Mutations in a minibinder against an enterobacterial DUF943 membrane protein

The target is a DUF943 membrane protein from Enterobacterales, or possibly one domain of it: MNNKILAGLILSAALTGGLYYYVNFRKVYIINVHQDHYSASIIVDQFPYSDNKKIKWWLSNRQQILEKYKINPFNENGAISYYFYEIGEGYQPLEQQDRICFDDMQPPANCLDKNLLMKIQRTRGNNVIFSSDSGSYLLDKDNKISKLH

The starting binder is an 82-residue minibinder: NYVEREFYRLLRFYRGEEERRRLRRRFDLRQMLREFMERYERSEEELRRRGRRYSRQQRQQRIERIFMDFMDQYLYDEYEEQ

Computed backbone of the complex, before any changes:
């Protein structure tokens, strides 16, 4: 009994640790980028589940992404916002579904299921806010990250 | 004025009462409306330049996204000021 219980606990911990690693350390793929005047929507696959990993990924890759996709980070009103969507089932018609549609693509298959993974906004005080369904985080001028609320 | 009506309609449901109270205390709603209308018009002009036509549902989803992004910036500015 005790040996079987211990073996079960060890196996569960290993599987849990393995799953955590798999979902948070795999390569992130950018499928497409859609820009308008006020925002860039970045369509991704294999985005990390952990908020910390999402934020670290952005900070490590931000410059390269802006250069590769020729994203202008500013407009006349200030910094643009960034929205990260899961590619999911791919581009589909709107079909009275909760979907976001991109005006730089030919309709009708120019929409994705509205699965927002992260939003990034810059405040007027030049701090950066990261938002997900599990919380919001502030990156201040000194590059310190804190949880809001 | 469709945009003005939508601004006030969406504002009534924006987040919770605490957030709305903070915004009313800190910011001038008429100035916010003017800024929102300018942002929406710029977005609509971009669509017209591309020759795209959207359904009524798509237009509604678009104004809601613009509204949420616009208001979230004000709310985060308020949190930054403490």
């Amino acid at each position: 009994m005790n040996n079987k219980i211990l073996a079960g606990l060890i196996l569960s911990a290993a599987l849990t640790g393995g799953l955590y690693y798999y979902v948070n350390f795999r390569k992130v793929y950018i499928i497409n980028v859609h820009q308008d005047h006020y925002s860039a929507s970045i369509i991704v696959d294999q985005f990390p589940y952990s908020d910390n990993k999402k934020i670290k990924w952005w900070l490590s890759n931000r410059q390269q992404i802006l250069e590769k996709y020729k994203i202008n980070p500013f407009n006349e009103n200030g910094a643009i916002s960034y929205y990260f969507y899961e590619i999911g089932e791919g581009y589909q018609p709107l079909e009275q579904q909760d979907r976001i549609c991109f005006d730089d693509m030919q309709p009708p298959a120019n929409c994705l299921d509205k699965n927002l993974l992260m939003k990034i906004q810059r405040t007027r005080g030049n701090n950066v806010i990261f938002s997900s369904d599990s919380g919001s985080y502030l990156l201040d001028k000194d590059n310190k990250i804190s949880k809001l609320h | 004025n469709y945009v003005e009506r939508e601004f006030y309609r969406l504002l009534r449901f924006y987040r919770g009462e605490e957030e709305r109270r903070r915004l009313r205390r800190r910011f001038d709603l008429r100035q916010m409306l003017r800024e929102f209308m300018e942002r929406y018009e710029r977005s609509e002009e971009e669509l017209r330049r591309r020759g795209r036509r959207y359904s009524r549902q798509q237009r509604q989803q678009r104004i809601e996204r613009i509204f949420m992004d616009f208001m979230d910036q004000y709310l985060y500015d308020e949190y930054e000021e403490q």

The site spans several target strands and the loops around them. Binder helix 4 lies across the strands, meeting target Y83, I100, K119, Q121 and I129, and its far end reaches the loop that carries target R124. Binder helix 3 faces target loop residues H37, Y38 and E76. The binder's connection between these helices sits beside an acidic target loop that includes D103 and D104. All structures and effects on binding described here come from computation, and none has been measured. Each variant is compared with the baseline, meaning the best design up to that point.

Y76W, in binder helix 4, is predicted to be harmless but brings no gain. The tyrosine rests against target I129, and tryptophan keeps that contact while adding a hydrogen bond to target Q121. Either aromatic ring seems able to cover this hydrophobic spot. The baseline keeps Y76.

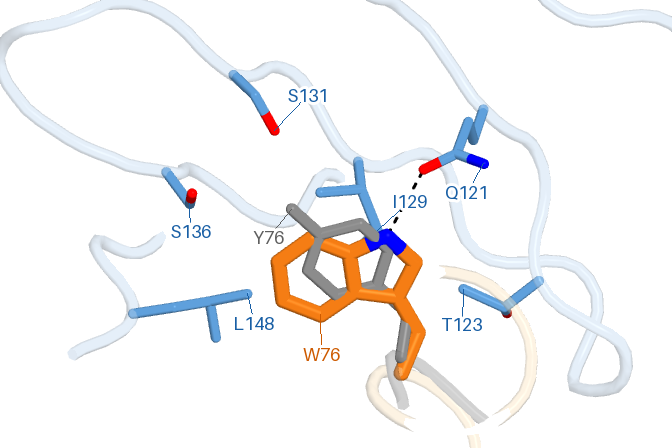
Binder Y76W near target Q121 and I129, with the old side chain in gray, the new one in orange and target residues in blue. Dashes in these pictures mark polar contacts in a single prediction; a bond that most other predictions lack is treated as absent in the text.

Q57M, in helix 4, comes out behind in the prediction. The glutamine lies against target L94, whereas the methionine variant cannot be placed reliably on the target. Methionine might seem a natural partner for leucine, and the contacts do not explain why the polar side chain does better.

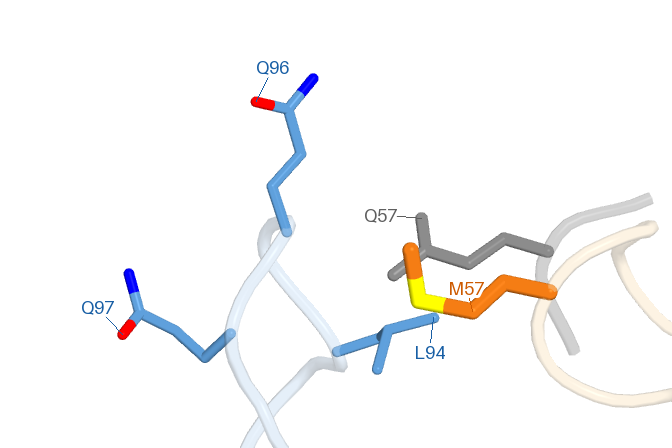
Binder Q57M with target L94, Q96 and Q97.

R42Y, in helix 3, comes out level with the baseline. Arginine leans on target H37 and Y38 and forms a salt bridge with target E76. Tyrosine keeps the packing without the bridge. Elsewhere, binder E46 loses its hydrogen bond to the target H37 backbone, and binder R62 its salt bridge to target D103. A positive charge at position 42 therefore appears dispensable when a large side chain still covers the loop. R42 stays.

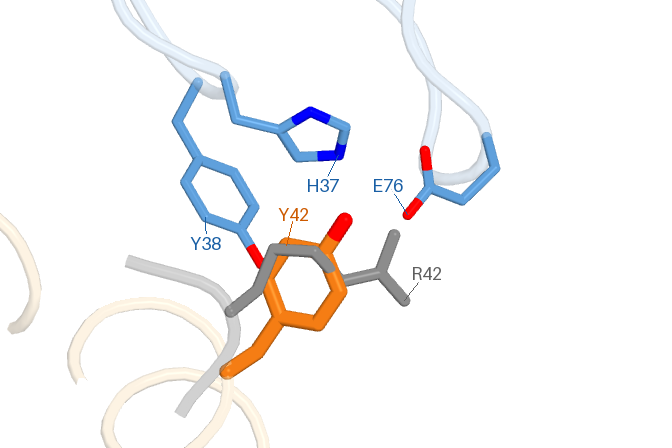
Binder R42Y beside target H37, Y38 and E76.

D69Q, in helix 4, is predicted to be helpful and enters the baseline. Aspartate touches and hydrogen-bonds to target Y83, pairs with target K119, and bonds through its backbone to target Q121. Glutamine retains only the packing against Y83. Binder R65 also loses hydrogen bonds to target S39 and S41, as does binder E46 to the target H37 backbone. In exchange, binder R50 meets target D104, binder R52 meets target P107, and binder Y54 hydrogen-bonds to target D103. The benefit may come from the binder settling more closely against the acidic loop, well away from the mutation.

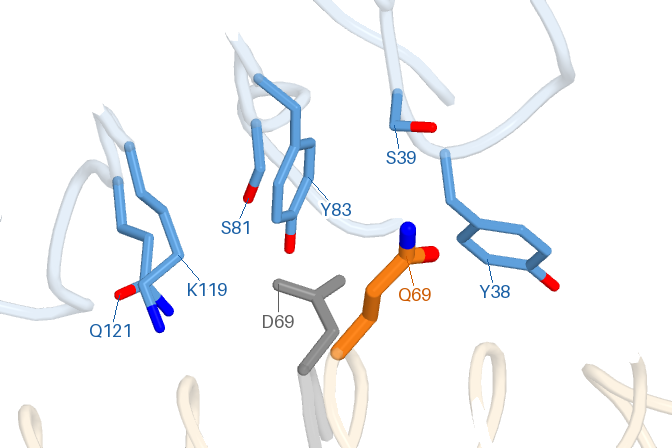
Binder D69Q among target Y83, K119 and Q121.

R39D, in helix 3, is predicted to be very harmful. Arginine lies against the ring of target Y38, and with aspartate no dependable bound arrangement emerges. A short, negative side chain is probably a poor substitute for arginine's long chain and flat, positive tip, both of which suit an aromatic neighbor.

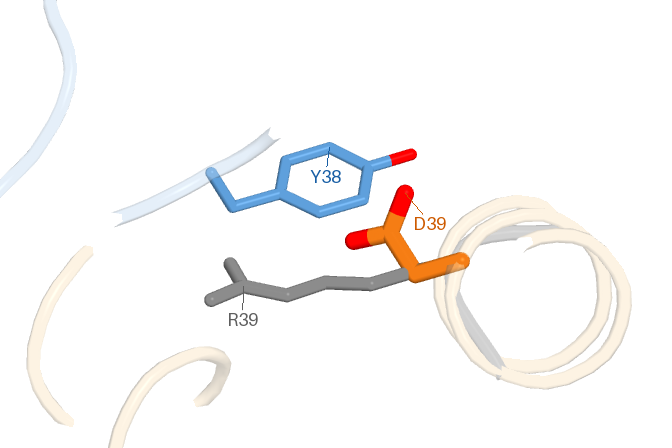
Binder R39D next to target Y38, with the variant laid onto the earlier design's pose.

R39W also comes out far behind in the prediction. Arginine's contact with target Y38 again gives way to a complex too uncertain to interpret. Since a large aromatic fails as a small acid does, bulk alone seems insufficient, and the position may need arginine's charge or flexible reach.

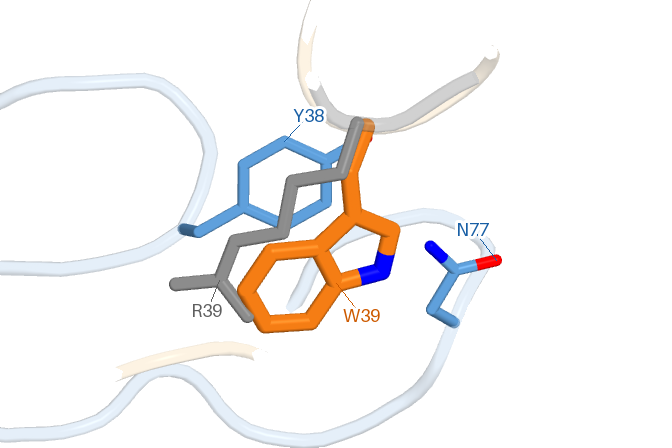
Binder R39W with target Y38 and N77.

R42E is predicted to be strongly harmful. It removes the arginine that covers target H37 and Y38 and pairs with target E76, and the variant has no trustworthy placement. Neutral tyrosine is tolerated here, so the missing salt bridge is unlikely to be the whole cause. Glutamate probably repels target E76 while offering the two rings less surface.

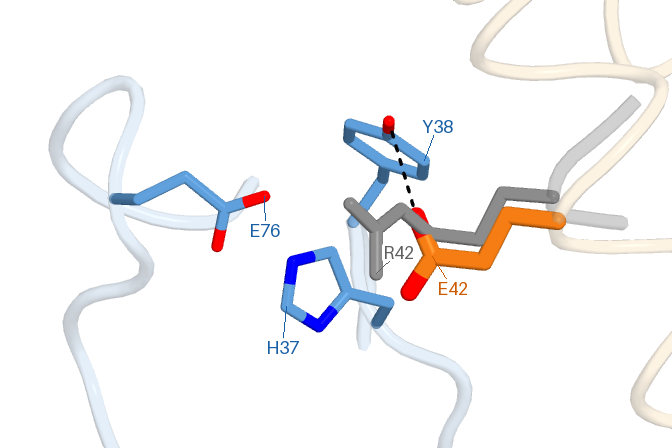
Binder R42E near target H37, Y38 and E76.

E80Q, in the binder's C-terminal loop, falls behind in the prediction. Glutamate hydrogen-bonds to target T123, N127 and the backbone of G125. Glutamine still nestles against T123 and G125 but keeps only the hydrogen bond to T123. A carboxylate, with both oxygens able to accept hydrogen bonds, seems the better match for this cluster of donors.

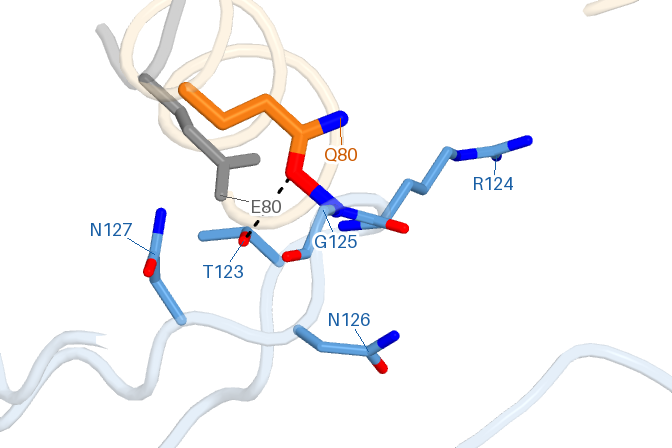
Binder E80Q with target T123, G125 and N127.

Q61H, in helix 4, comes out ahead in the prediction and is carried forward with D69Q. Glutamine hydrogen-bonds to the backbone of target Q97, while histidine sets its ring against target L94. Binder R65 gains a salt bridge to target D103, and the backbone of binder D72 bonds to target Q121. Against this, binder Q73 loses a hydrogen bond to the target R122 backbone, and binder E38 comes close to the like-charged target E76. The ring may seat the helix well enough to outweigh those costs.

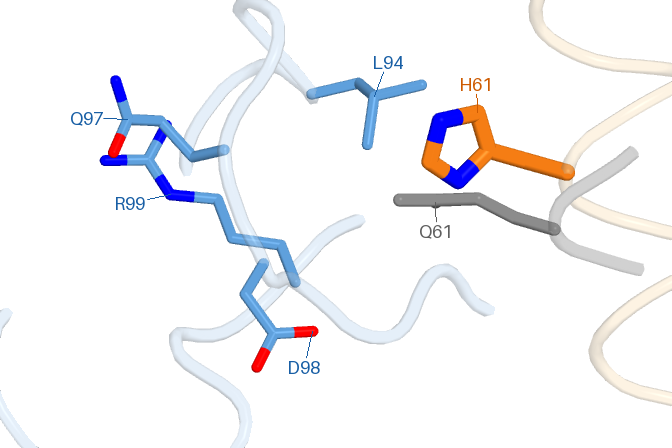
Binder Q61H among target L94, Q97 and R99.

Q69G is predicted to be very harmful. Glutamine rests on target Y83, and the glycine variant yields no convincing complex. Glycine has no side chain to offer the ring and also tends to destabilize helices, so either effect could be responsible.

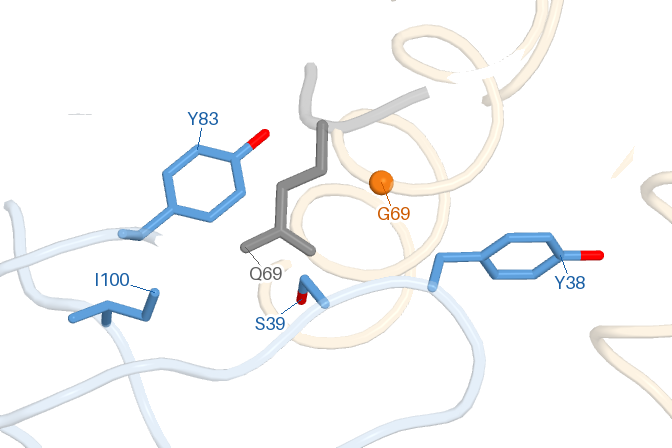
Binder Q69G near target S39, Y83 and I100.

D72S, in helix 4, lands far behind the baseline in the prediction. Aspartate forms a salt bridge with target K119 and bonds through its backbone to target Q121. How the serine variant would sit is unresolved. Serine is shorter and uncharged, which points to the lost pairing with lysine as the likely cause.

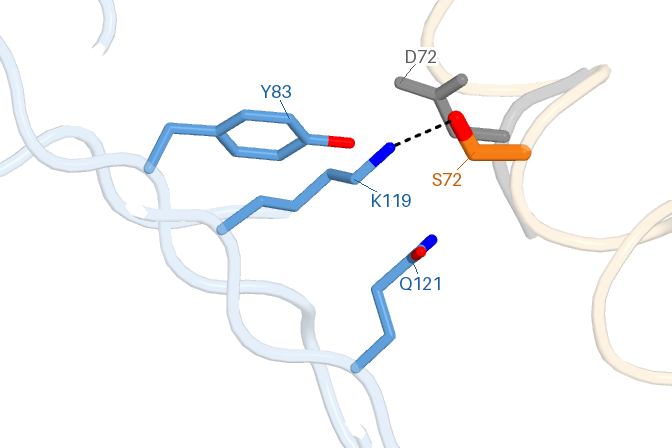
Binder D72S with target Y83, K119 and Q121.

Q69Y is predicted to be harmful. Tyrosine preserves the contact with target Y83 and adds a hydrogen bond to target Y85, while binder R65 gains a salt bridge to target D36. However, binder R52 loses its hydrogen bond to target Q106, and binder Y54 and R62 lose their polar links to target D103. The larger ring may shift the binder at the expense of the acidic loop. Taken with aspartate and glycine, this suggests that position 69 suits a neutral side chain of moderate size.

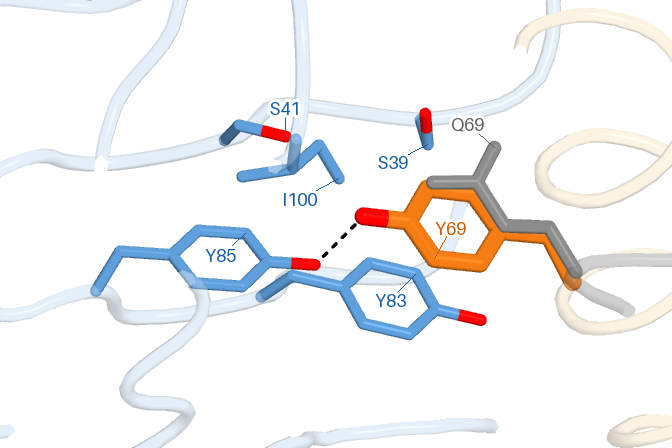
Binder Q69Y beside target Y83, Y85 and I100.

R50N, in helix 3, is predicted to be harmless, with no advantage. Arginine touches target D104, whereas asparagine makes no lasting contact, and binder D77 also slips off target R124. Neither contact appears to contribute much. The baseline keeps R50.

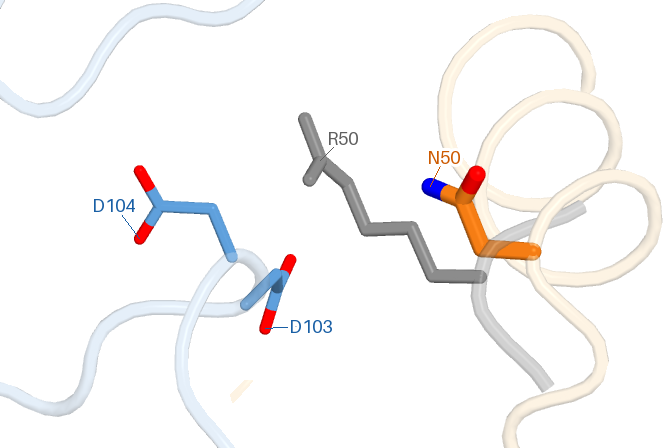
Binder R50N near target D103 and D104.

R52Y, in the loop between helices 3 and 4, is predicted to be helpful and joins D69Q and Q61H in the baseline. Arginine hydrogen-bonds to target Q106 and the M105 backbone, and touches Q106 and P107. Tyrosine gives up those bonds and lies along the whole target stretch from D104 to P107. Binder S43 gains a hydrogen bond to target D103, and binder H61 one to the target C101 backbone. Binder Y54 loses its bond to D103, and binder R62 trades its salt bridge with D103 for packing. Despite the loop's acidity, broad contact with a ring seems to serve better here than a positive charge.

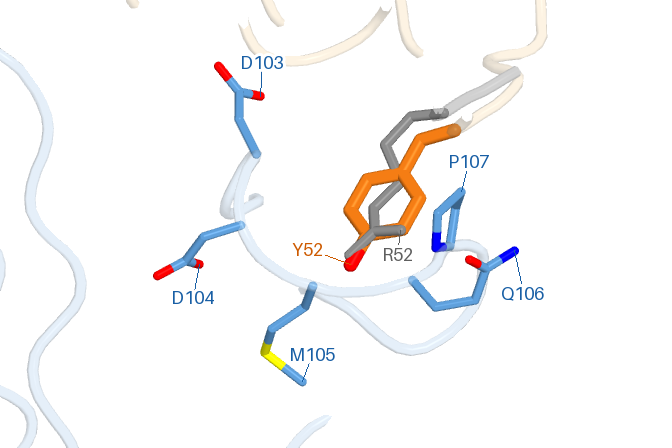
Binder R52Y alongside target D104, M105, Q106 and P107.

R50N, now made on the baseline containing Y52, again comes out level in the prediction. This time asparagine replaces arginine's contact with target D104 by a hydrogen bond to the target D103 backbone. The similar outcome with or without that bond suggests a permissive position, and the mutation is not kept.

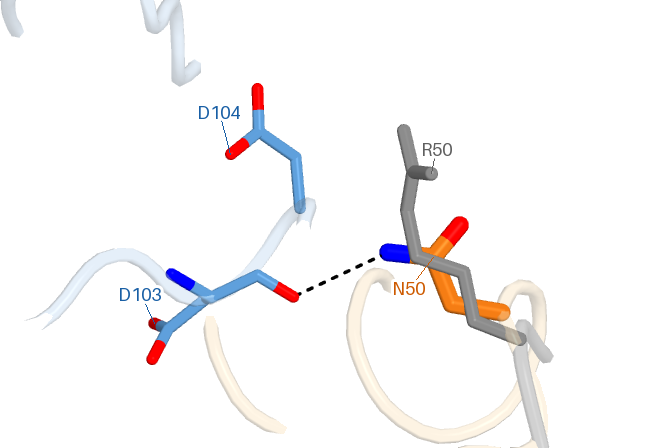
Binder R50N in the Y52 background, with target D103 and D104.

Y74W, in helix 4, comes out behind in the prediction. Tyrosine lies against target R124, but tryptophan finds no stable partner. Nearby, binder Y76 leaves target L148 and picks up target Q121 and S131, while binder D77 bonds to the R124 backbone. The bulkier ring may fit poorly beside the arginine, and the new contacts apparently do not compensate.

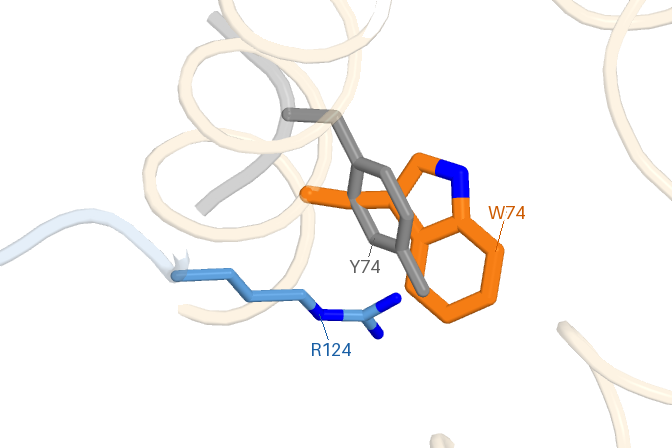
Binder Y74W next to target R124.

Q73E, in helix 4, is predicted to be harmful. Glutamine both touches and hydrogen-bonds to target R124. Glutamate might be expected to form a salt bridge there, yet it only grazes target S81 and Q121. Binder D72 loses its hydrogen bond to target Y83 and its packing against target K119. Binder Y76 switches its hydrogen bond from target S136 to S131, and binder D77 gains one to the R124 backbone. An extra acid beside D72 may unsettle this part of the interface.

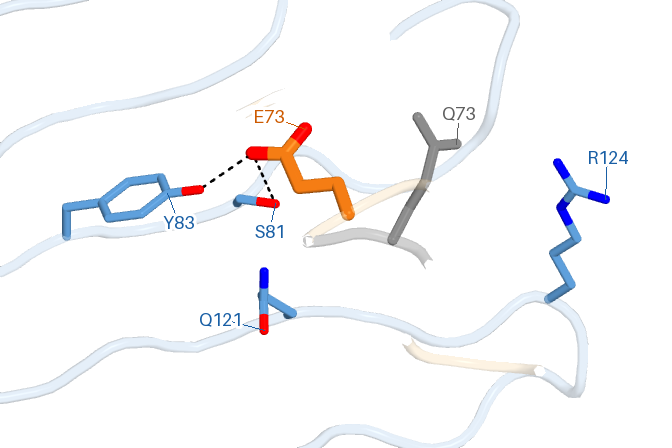
Binder Q73E among target S81, Y83, Q121 and R124.

E38R, in helix 3, is predicted to be harmless but no better. Glutamate sits near the negative charge of target E76. Arginine removes that pairing but only brushes target Y38, and binder Y52 loses contact with target D104. The repulsion may be weak, or its relief may be offset by the lost packing. E38 stays.

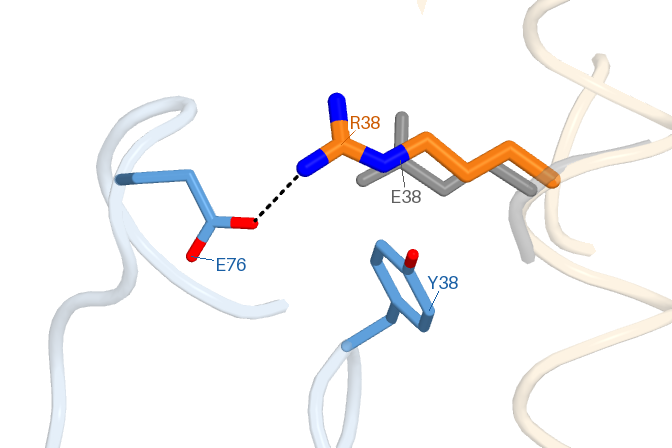
Binder E38R with target Y38 and E76.

The best design overall carries R52Y, Q61H and D69Q, and comes out far ahead of the start in the prediction, with a confidently modelled interface: NYVEREFYRLLRFYRGEEERRRLRRRFDLRQMLREFMERYERSEEELRRRGYRYSRQQRQHRIERIFMQFMDQYLYDEYEEQ

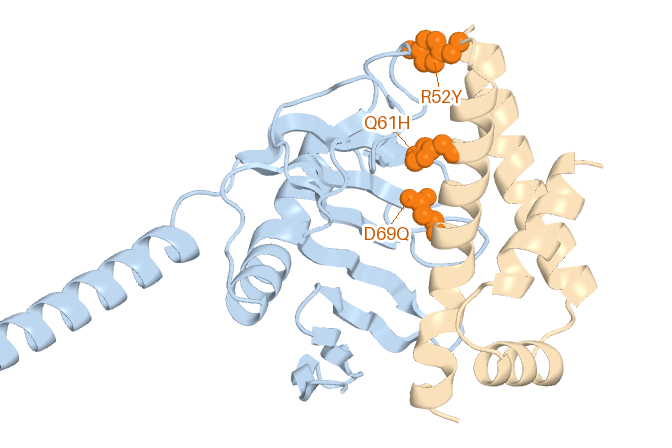
The whole final complex, with the target in pale blue, the binder in pale orange and the side chains changed by R52Y, Q61H and D69Q as orange spheres.

Against this target, the predictions favor a binder that lays one helix across the strands while holding the surrounding loops. Along helix 4, they favor histidine at 61 against target L94, a medium-sized neutral side chain such as glutamine at 69 on target Y83, and an acid at 72 facing target K119. Binder Q73 and Y74 suit target R124, while either tyrosine or tryptophan at 76 can cover target I129. Toward the ends of this helix, glutamine is preferred to methionine at 57, and glutamate to glutamine at 80. On helix 3, the predictions favor arginine at 39 against target Y38 and a large side chain, arginine or tyrosine, at 42 over target H37 and Y38. In the connecting loop they favor tyrosine at 52, spread along target D104 to P107. Binder positions 38 and 50 tolerate the changes tried.

The largest predicted penalties come from acids at binder positions 39 or 42, tryptophan at 39, glycine at 69 and serine at 72. Tyrosine at 69, glutamate at 73 and tryptophan at 74 are also disfavored. A new hydrogen bond at the mutated residue is a poor guide on its own here: each favored mutation gives up local polar contacts, and each comes with new contacts elsewhere on the target's acidic loop.